Reading a LysM-domain surface through the substitutions made in a designed binder

Our target is a peptidoglycan-binding LysM protein from bacteria, and the sequence shown may be just one domain of it. LysM domains are well known for recognising the sugar chains of the bacterial cell wall. Whether a substitution helps or hurts binding here is a computed prediction, as are the structures, and no experiment has checked either.

Target sequence: MKSLQDFLDALGKRESGGCYKAFNKYGYAGKYQMGEAALIDAGYYKKNTNYNNDWSGTFNGKDGVYSIQDFLNNPAAQENAQIAFKKRQWLYLKAVGAHLYTGNIINGYTITQSGLLAGAHLKGAGGVIEYLKSDGLKNPKDAFGTSVESYIKNFAGYDVSYICK

The site is mostly helical. On the target, Asp41, Arg88, Leu91, Tyr92, Lys94, Ala95 and Val96 lie in helices, as do Lys123, Ala125, Gly126 and Ile129, while Gly97 and Gly124 sit in loops. So a binder meets small and nonpolar residues with charged ones set among them.

The first parent is a minibinder of 86 residues.

Starting binder sequence: MSEDDLRSHRRHLRRLARRVRRFLAENGFDADSSIDDIARIVIYFAEENGIDLDDASLYFKVIMALLDSDDDDDDTFDRLIERFDR

Predicted complex (target, then binder):
Amino acid sequence: MKSLQDFLDALGKRESGGCYKAFNKYGYAGKYQMGEAALIDAGYYKKNTNYNNDWSGTFNGKDGVYSIQDFLNNPAAQENAQIAFKKRQWLYLKAVGAHLYTGNIINGYTITQSGLLAGAHLKGAGGVIEYLKSDGLKNPKDAFGTSVESYIKNFAGYDVSYICK
Amino acid sequence: MSEDDLRSHRRHLRRLARRVRRFLAENGFDADSSIDDIARIVIYFAEENGIDLDDASLYFKVIMALLDSDDDDDDTFDRLIERFDR
Repeated sequence: MKSLQDFLDALGKRESGGCYKAFNKYGYAGKYQMGEAALIDAGYYKKNTNYNNDWSGTFNGKDGVYSIQDFLNNPAAQENAQIAFKKRQWLYLKAVGAHLYTGNIINGYTITQSGLLAGAHLKGAGGVIEYLKSDGLKNPKDAFGTSVESYIKNFAGYDVSYICK
Repeated sequence: MSEDDLRSHRRHLRRLARRVRRFLAENGFDADSSIDDIARIVIYFAEENGIDLDDASLYFKVIMALLDSDDDDDDTFDRLIERFDR
């Protein structure tokens, strides 16, 4: 079984090509293209305005990160933030009942914990539960046509038990 | 778990669910709002109030059903608990 770090590296490759310095025009930052909402969930940041990803809020100093520039310059902080964020994503998946589908087969693919986490990364717990409850008939997609099903199957079979415990 | 413990647990869930429903309504959330935004809020309140996160799915389903309803009396709540606790 591939490791937790293998899962994170595969996700980072998909999001940014593995680039810790990536910062797009919508304000998503780093290897995992994390926005303000993700860093709030990861415990790094408090939002100041209603605008998305303007980074005008306050960092609390976790991992020595006091600004978005500190975050972009700190690969270790980005790795820690993604792990913390995935732990929060798992709680949301459990809240909507997605975790109960683990081991089920939908459209020929086994539902796994890592597949669910990847699906949530793409379209949130809401997109994942929509796919699961519909037995795969509803398959939410991002702006580029990448679907929840694609992520669930392509990121299946990683050992993410540390996240899901 | 004794019958008294079960009754006490259900009363606690009812009070908390009503608080969370009120909070959601006061902040402009409804049944058509983002599931992820509602789940984040529900998990926050569950953590603050000592709700077992293994019960989070039941708690979330009850809250979502209450957001879609004008009626949150004890009978309605008990029916929702029975419906989703399967």

Its second and third helices do the modelled work. On helix 2, Ile35 rests against target Gly126, and Asp36 hydrogen-bonds to the backbone of Ala125 and Gly126. Arg40 pairs with Asp41 and lies on Tyr92, Ile43 covers Leu91, Tyr92 and Ala95, and Glu47 pairs with Arg88. On helix 3, Leu53 meets Leu91, Asp54 pairs with Lys94, Ala56 touches Ala95, and Phe60 covers Ala95 and Val96.

The first variant carries Ile35Gln and Ala56Tyr. With both introduced, the affinity of the binder for the target is predicted to fall sharply, so the parent stays. Ile35 had been against Gly126 and Ala56 against Ala95; the variant's model settles on no reliable placement, so its new contacts can't be read. One inference is that tyrosine is too bulky for the place of a small alanine.

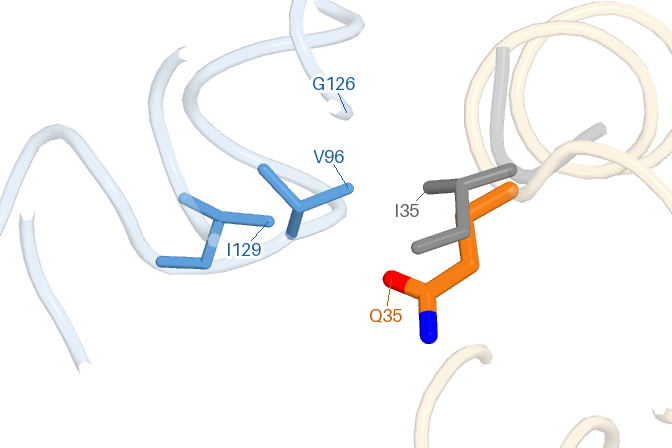
Ile35Gln laid onto the earlier design's pose, near target Val96, Gly126 and Ile129, with the old side chain gray, the new one orange and the target blue. Here and below, any dashes link polar atoms that lie close in one sampled model; the text follows the consensus of the predictions, so the two can differ.

Next come Arg40Tyr and Ala56Pro. Against the parent, this pair is predicted to leave a much poorer binder, and it is dropped. Arg40 held a salt bridge with target Asp41 and lay on Tyr92; again the model gives no dependable contacts. Tyrosine could still offer a ring to Tyr92, but it has no positive charge for Asp41, which may be part of the loss. Proline also fits poorly inside a helix, so the two effects can't be separated.

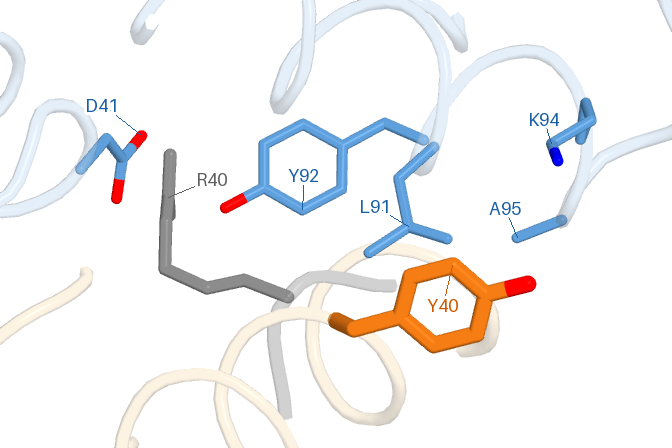
Arg40Tyr, with target Asp41, Leu91, Tyr92, Lys94 and Ala95 drawn.

The next variant has Ser8Arg on helix 1 and Asp68Arg on helix 3. The predicted verdict is beneficial, by a clear margin, and both arginines go into the new parent. Neither position touches the target steadily before or after, and Asp36 even loses its contact with Ala125. The contacts, then, don't explain the gain.

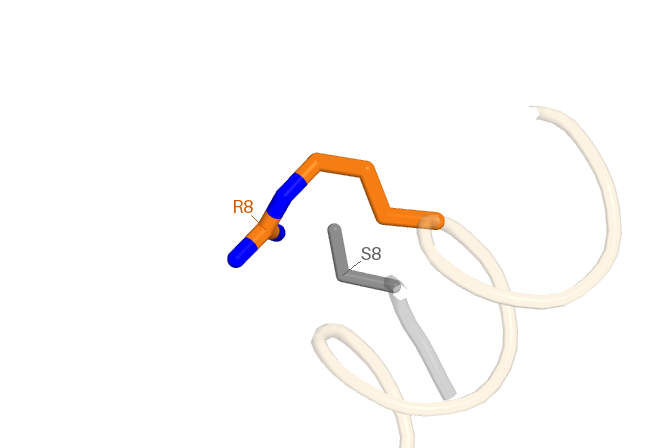
Ser8Arg, with no target residue close enough to be drawn.

Now Leu53Phe and Ser57Asp, both on helix 3. With these introduced, the predicted affinity falls, though not drastically, and the parent is kept. Phe53 still meets target Leu91, as leucine did. Residue 57 changes more: serine only grazed Lys94 and Ala95, whereas aspartate lies against His99. Perhaps that shift matters, but the pair doesn't tell us which substitution costs more.

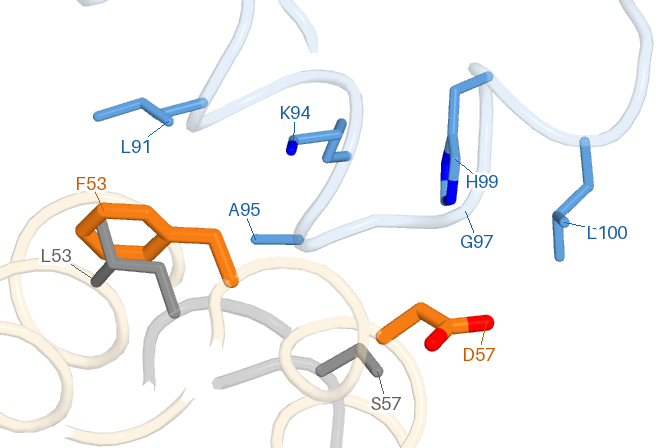
Leu53Phe and Ser57Asp, with target Leu91, Lys94, Ala95, Gly97, His99 and Leu100 drawn.

Ile35Glu and Asp54Ser follow. Against the parent, they are predicted to leave a far poorer binder, and they go no further. The parent had Ile35 on Gly126 and Asp54 in a salt bridge with Lys94. The variant has no trustworthy modelled pose to compare. Serine can't supply the negative charge that paired with Lys94, a plausible contribution to the loss, though Ile35Glu changes at the same time.

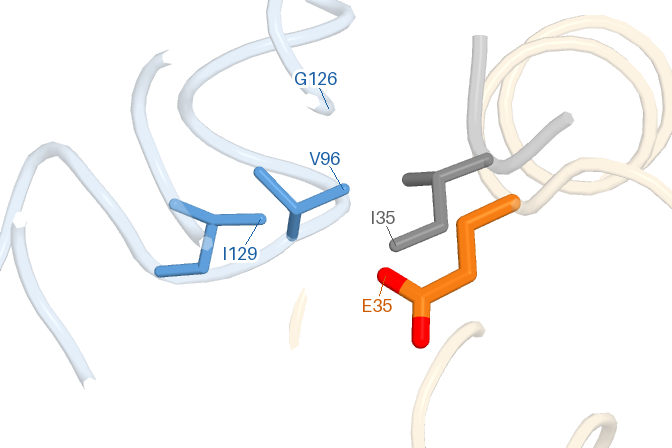
Ile35Glu, with target Val96, Gly126 and Ile129 drawn.

The next pair is Leu53Met and Ser57Arg. The predicted verdict is detrimental, to a moderate degree, and the parent stands. Yet Met53 keeps the contact with Leu91, Arg57 now rests on Ala95, and Asp36 regains Ala125. On contacts alone this looks no worse, so they don't account for the result. It is a useful warning: more contacts need not mean a better prediction.

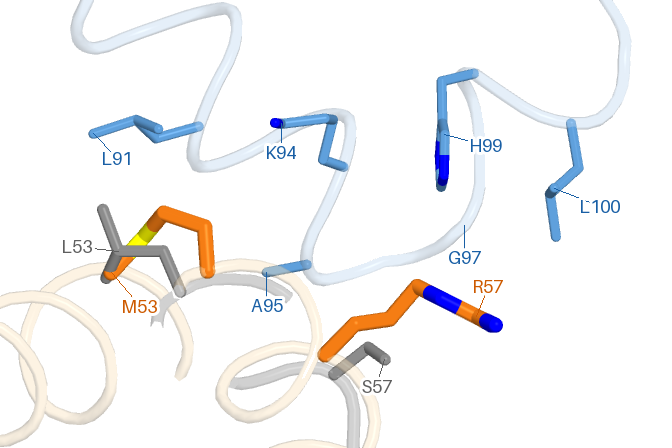
Leu53Met and Ser57Arg, with target Leu91, Lys94, Ala95, Gly97, His99 and Leu100 drawn.

Glu47Asp and Leu53Glu come next. With both in place, the binder's predicted affinity falls heavily, and the parent remains. Glu47 had paired with target Arg88, and Leu53 had met Leu91; the variant's pose is too uncertain to show what replaces them. Aspartate keeps the negative charge on a shorter side chain. At 53, a charged glutamate is a poor substitute for leucine against nonpolar Leu91, which is one likely reason.

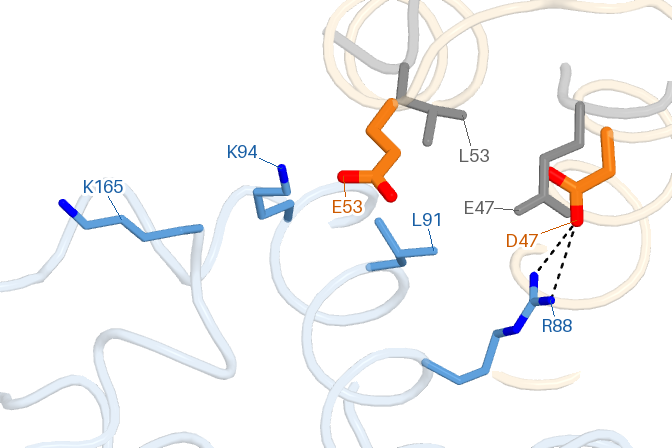
Leu53Glu and Glu47Asp, with target Arg88, Leu91, Lys94 and Lys165 drawn.

Then two neighbours on helix 2, Ile35Met and Asp36Tyr. Against the parent, this variant is predicted to be a much weaker binder, and it is set aside. Asp36 touched Gly124 and used its side chain to hydrogen-bond to the backbone of Ala125 and Gly126. No reliable pose emerges for the variant. Methionine is still nonpolar, so polarity alone can't explain the loss; the large tyrosine in place of a small, charged aspartate may be the bigger disturbance.

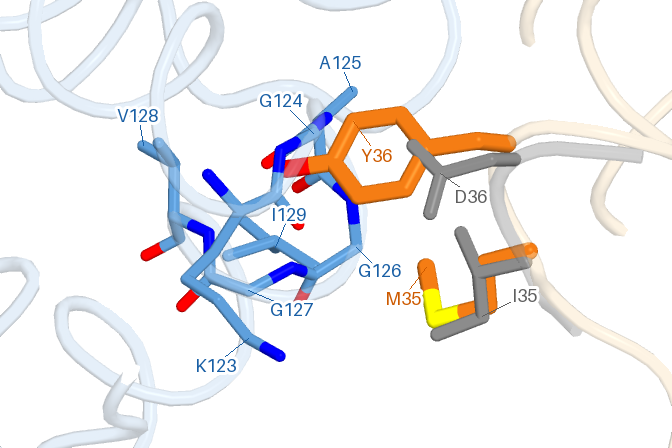
Asp36Tyr and Ile35Met laid onto the earlier design's pose, with target residues from Lys123 to Ile129 drawn.

The next variant brings Ile43Val and Tyr44Glu. The predicted verdict is beneficial, and by a large margin; both substitutions are carried forward. Val43 keeps Leu91 and Tyr92 but gives up Ala95. Glu44, where tyrosine had no steady contact, just grazes Arg88, whose charge it complements. Elsewhere, Leu53 now also meets Lys94, and the Ser57 side chain hydrogen-bonds to the backbone of Ala95. The rearrangement may matter as much as either new side chain. In this new parent, Asp54 and Ala56 have no steady target contact.

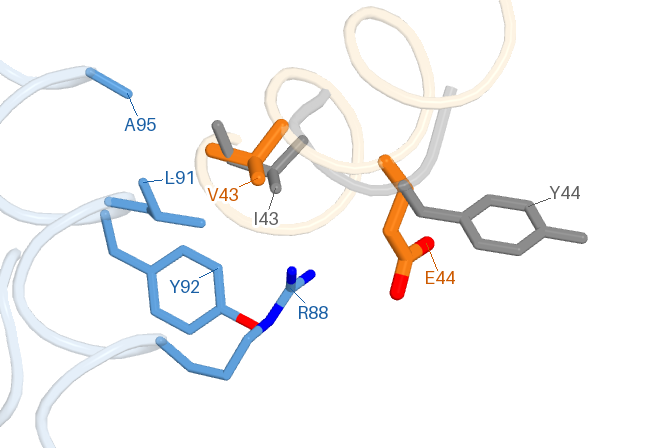
Ile43Val and Tyr44Glu, with target Arg88, Leu91, Tyr92 and Ala95 drawn.

Ala56Ser and Ile63Val are introduced on helix 3. The predicted affinity falls sharply, and the parent is unchanged. Neither residue contacts the target steadily before or after. Around them, Ala39 gains Tyr92 and Asp54 gains a salt bridge with Lys94, while Ser57 loses both its hydrogen bond and its packing on Ala95. Losing Ser57's contacts is a possible cause.

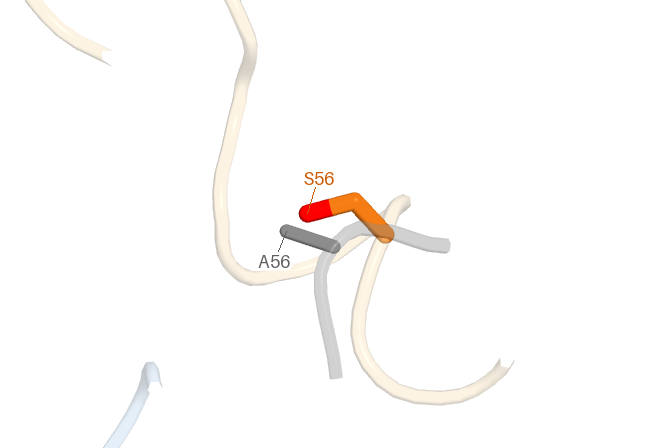
Ala56Ser, with the old binder laid onto the new pose and no target residue close enough to be drawn.

Ala56Ser now appears with Asp70Gly, a loop substitution. Against the parent, the pair is predicted to leave a far poorer binder, so it is not kept. Ser56 grazes Lys94 and Ala95, and Asp54 again pairs with Lys94. But Leu53 lets go of Lys94, and Ser57 again loses its hydrogen bond and packing at Ala95. That loss may again outweigh the added salt bridge.

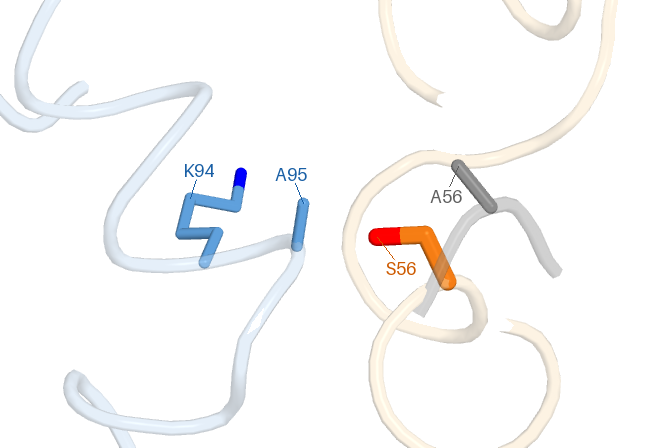
Ala56Ser, with target Lys94 and Ala95 drawn.

Asp54Glu and Phe84His are next. The predicted verdict is strongly detrimental, and the parent stays. Glu54 gains a salt bridge with Lys94 and a hydrogen bond to His99, where Asp54 had no steady contact. Residue 84, on helix 4, touches nothing on the target in either form. The contacts favour the variant, so they leave the result unexplained.

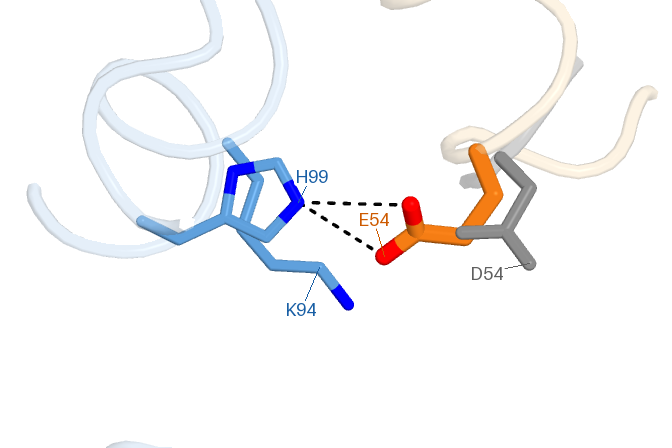
Asp54Glu, with target Lys94 and His99 drawn.

The next variant has Glu47Asn and Phe60Val. With these introduced, the binder's predicted affinity drops a long way, and the parent holds. Asn47 loses the salt bridge with Arg88, and Val60 only brushes Ala95, where phenylalanine had covered Ala95 and Val96. Ile35 gains Val96, Asp54 gains Lys94, and Ser57 swaps its side-chain hydrogen bond for one between backbones. Asparagine's lack of charge opposite Arg88 is a reasonable part of the explanation.

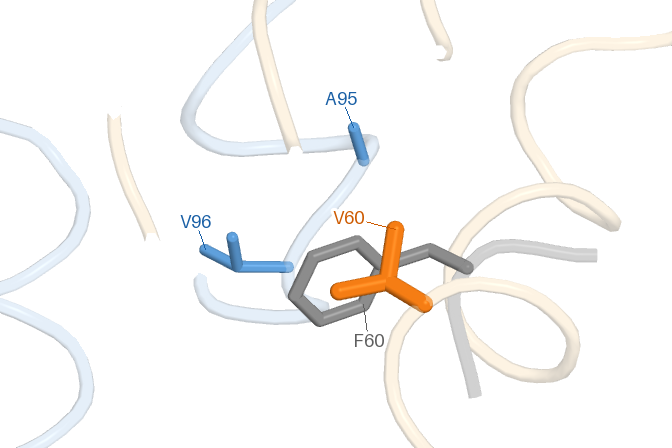
Phe60Val, with target Ala95 and Val96 drawn.

Arg15Ala on helix 1 comes with Ala56Ser. Against the parent, this too is predicted to be a much poorer binder, and it is discarded. Neither residue contacts the target steadily. Asp54 picks up Lys94 while Ser57 drops its hydrogen bond to Ala95, a loss that may contribute.

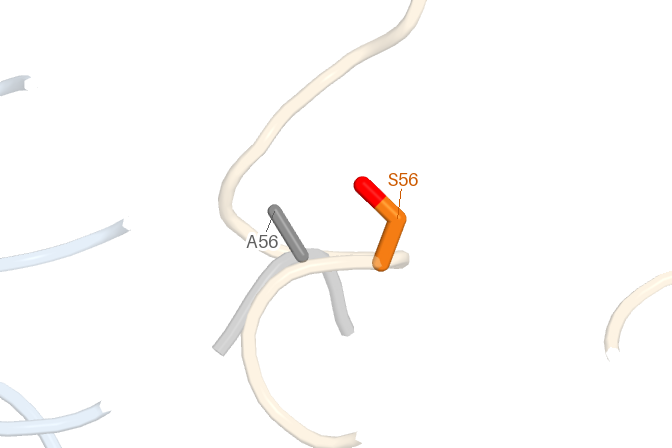
Ala56Ser, with the old binder laid onto the new pose and no target residue close enough to be drawn.

Ser57Asp returns, now with Phe60Met. The predicted verdict is heavily detrimental, and the parent is retained. Ser57 had hydrogen-bonded to the backbone of Lys94 and Ala95; Asp57 lies on Gly97 instead. Met60 merely skims Ala95. Asp54 gains Lys94 and Ala56 gains Ala95, but Leu53 loses Lys94. Exchanging an aromatic ring for a flexible chain at 60 plausibly weakens the nonpolar contact.

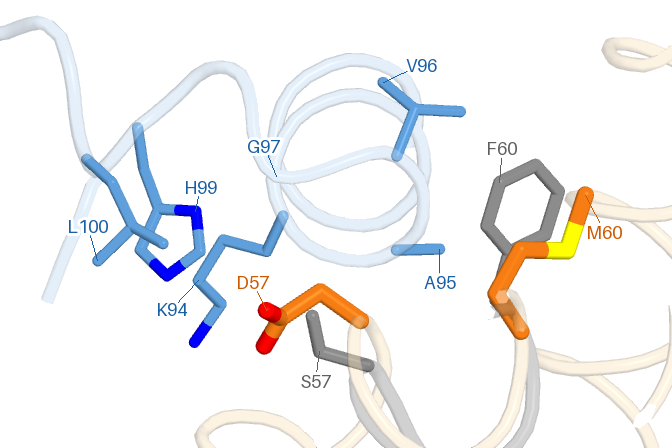
Ser57Asp and Phe60Met, with target Lys94, Ala95, Val96, Gly97, His99 and Leu100 drawn.

Val43Met and Glu47Val are paired next. With both introduced, predicted affinity falls steeply, and the parent is again kept. Val43 had met Leu91 and Tyr92, and Glu47 had paired with Arg88; the variant yields no dependable pose. Valine can't offer Arg88 a negative charge, a likely part of the loss.

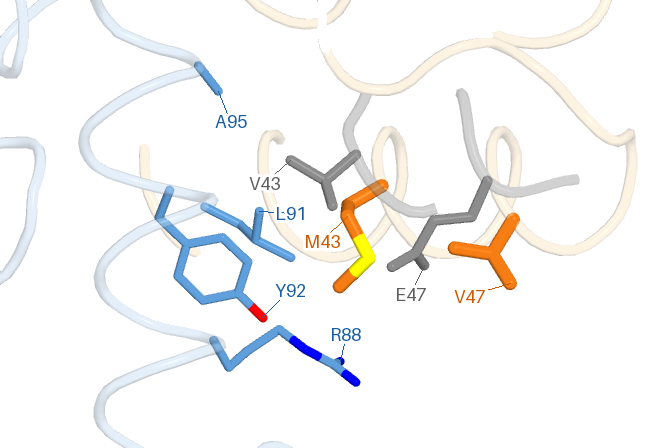
Val43Met and Glu47Val, with target Arg88, Leu91, Tyr92 and Ala95 drawn.

That closes the series. The best design overall is the parent carrying Ser8Arg, Asp68Arg, Ile43Val and Tyr44Glu, predicted to be far better than the starting binder.

Final binder sequence: MSEDDLRRHRRHLRRLARRVRRFLAENGFDADSSIDDIARIVVEFAEENGIDLDDASLYFKVIMALLRSDDDDDDTFDRLIERFDR

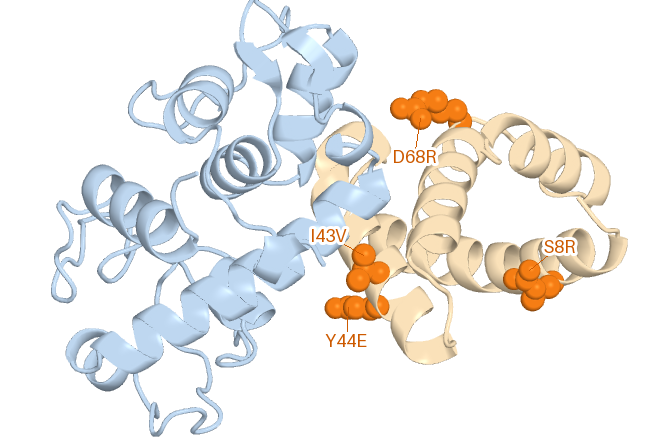
The whole final complex, target pale blue and binder pale orange, with the side chains that differ from the start as orange spheres.

So what does this target want from a binder? The predictions favor nonpolar side chains at 35 and 43, with isoleucine facing Gly126 and valine facing Leu91 and Tyr92. They favor Asp36 at the backbone of Ala125 and Gly126, Arg40 opposite Asp41, and Glu47 opposite Arg88. On helix 3 they favor Leu53 against Leu91 and Lys94, Ser57 at the backbone of Lys94 and Ala95, and Phe60 over Ala95 and Val96. What to avoid is less certain, since every variant changed two residues. Still, each replacement tried at 47 came with a large predicted loss, aspartate included, and so did smaller or more flexible side chains at 60. Ala56 is best left alone: serine there fared badly with three different partners. And don't chase the salt bridge to Lys94 for its own sake, because in the later parent it appeared repeatedly in variants predicted to be much worse.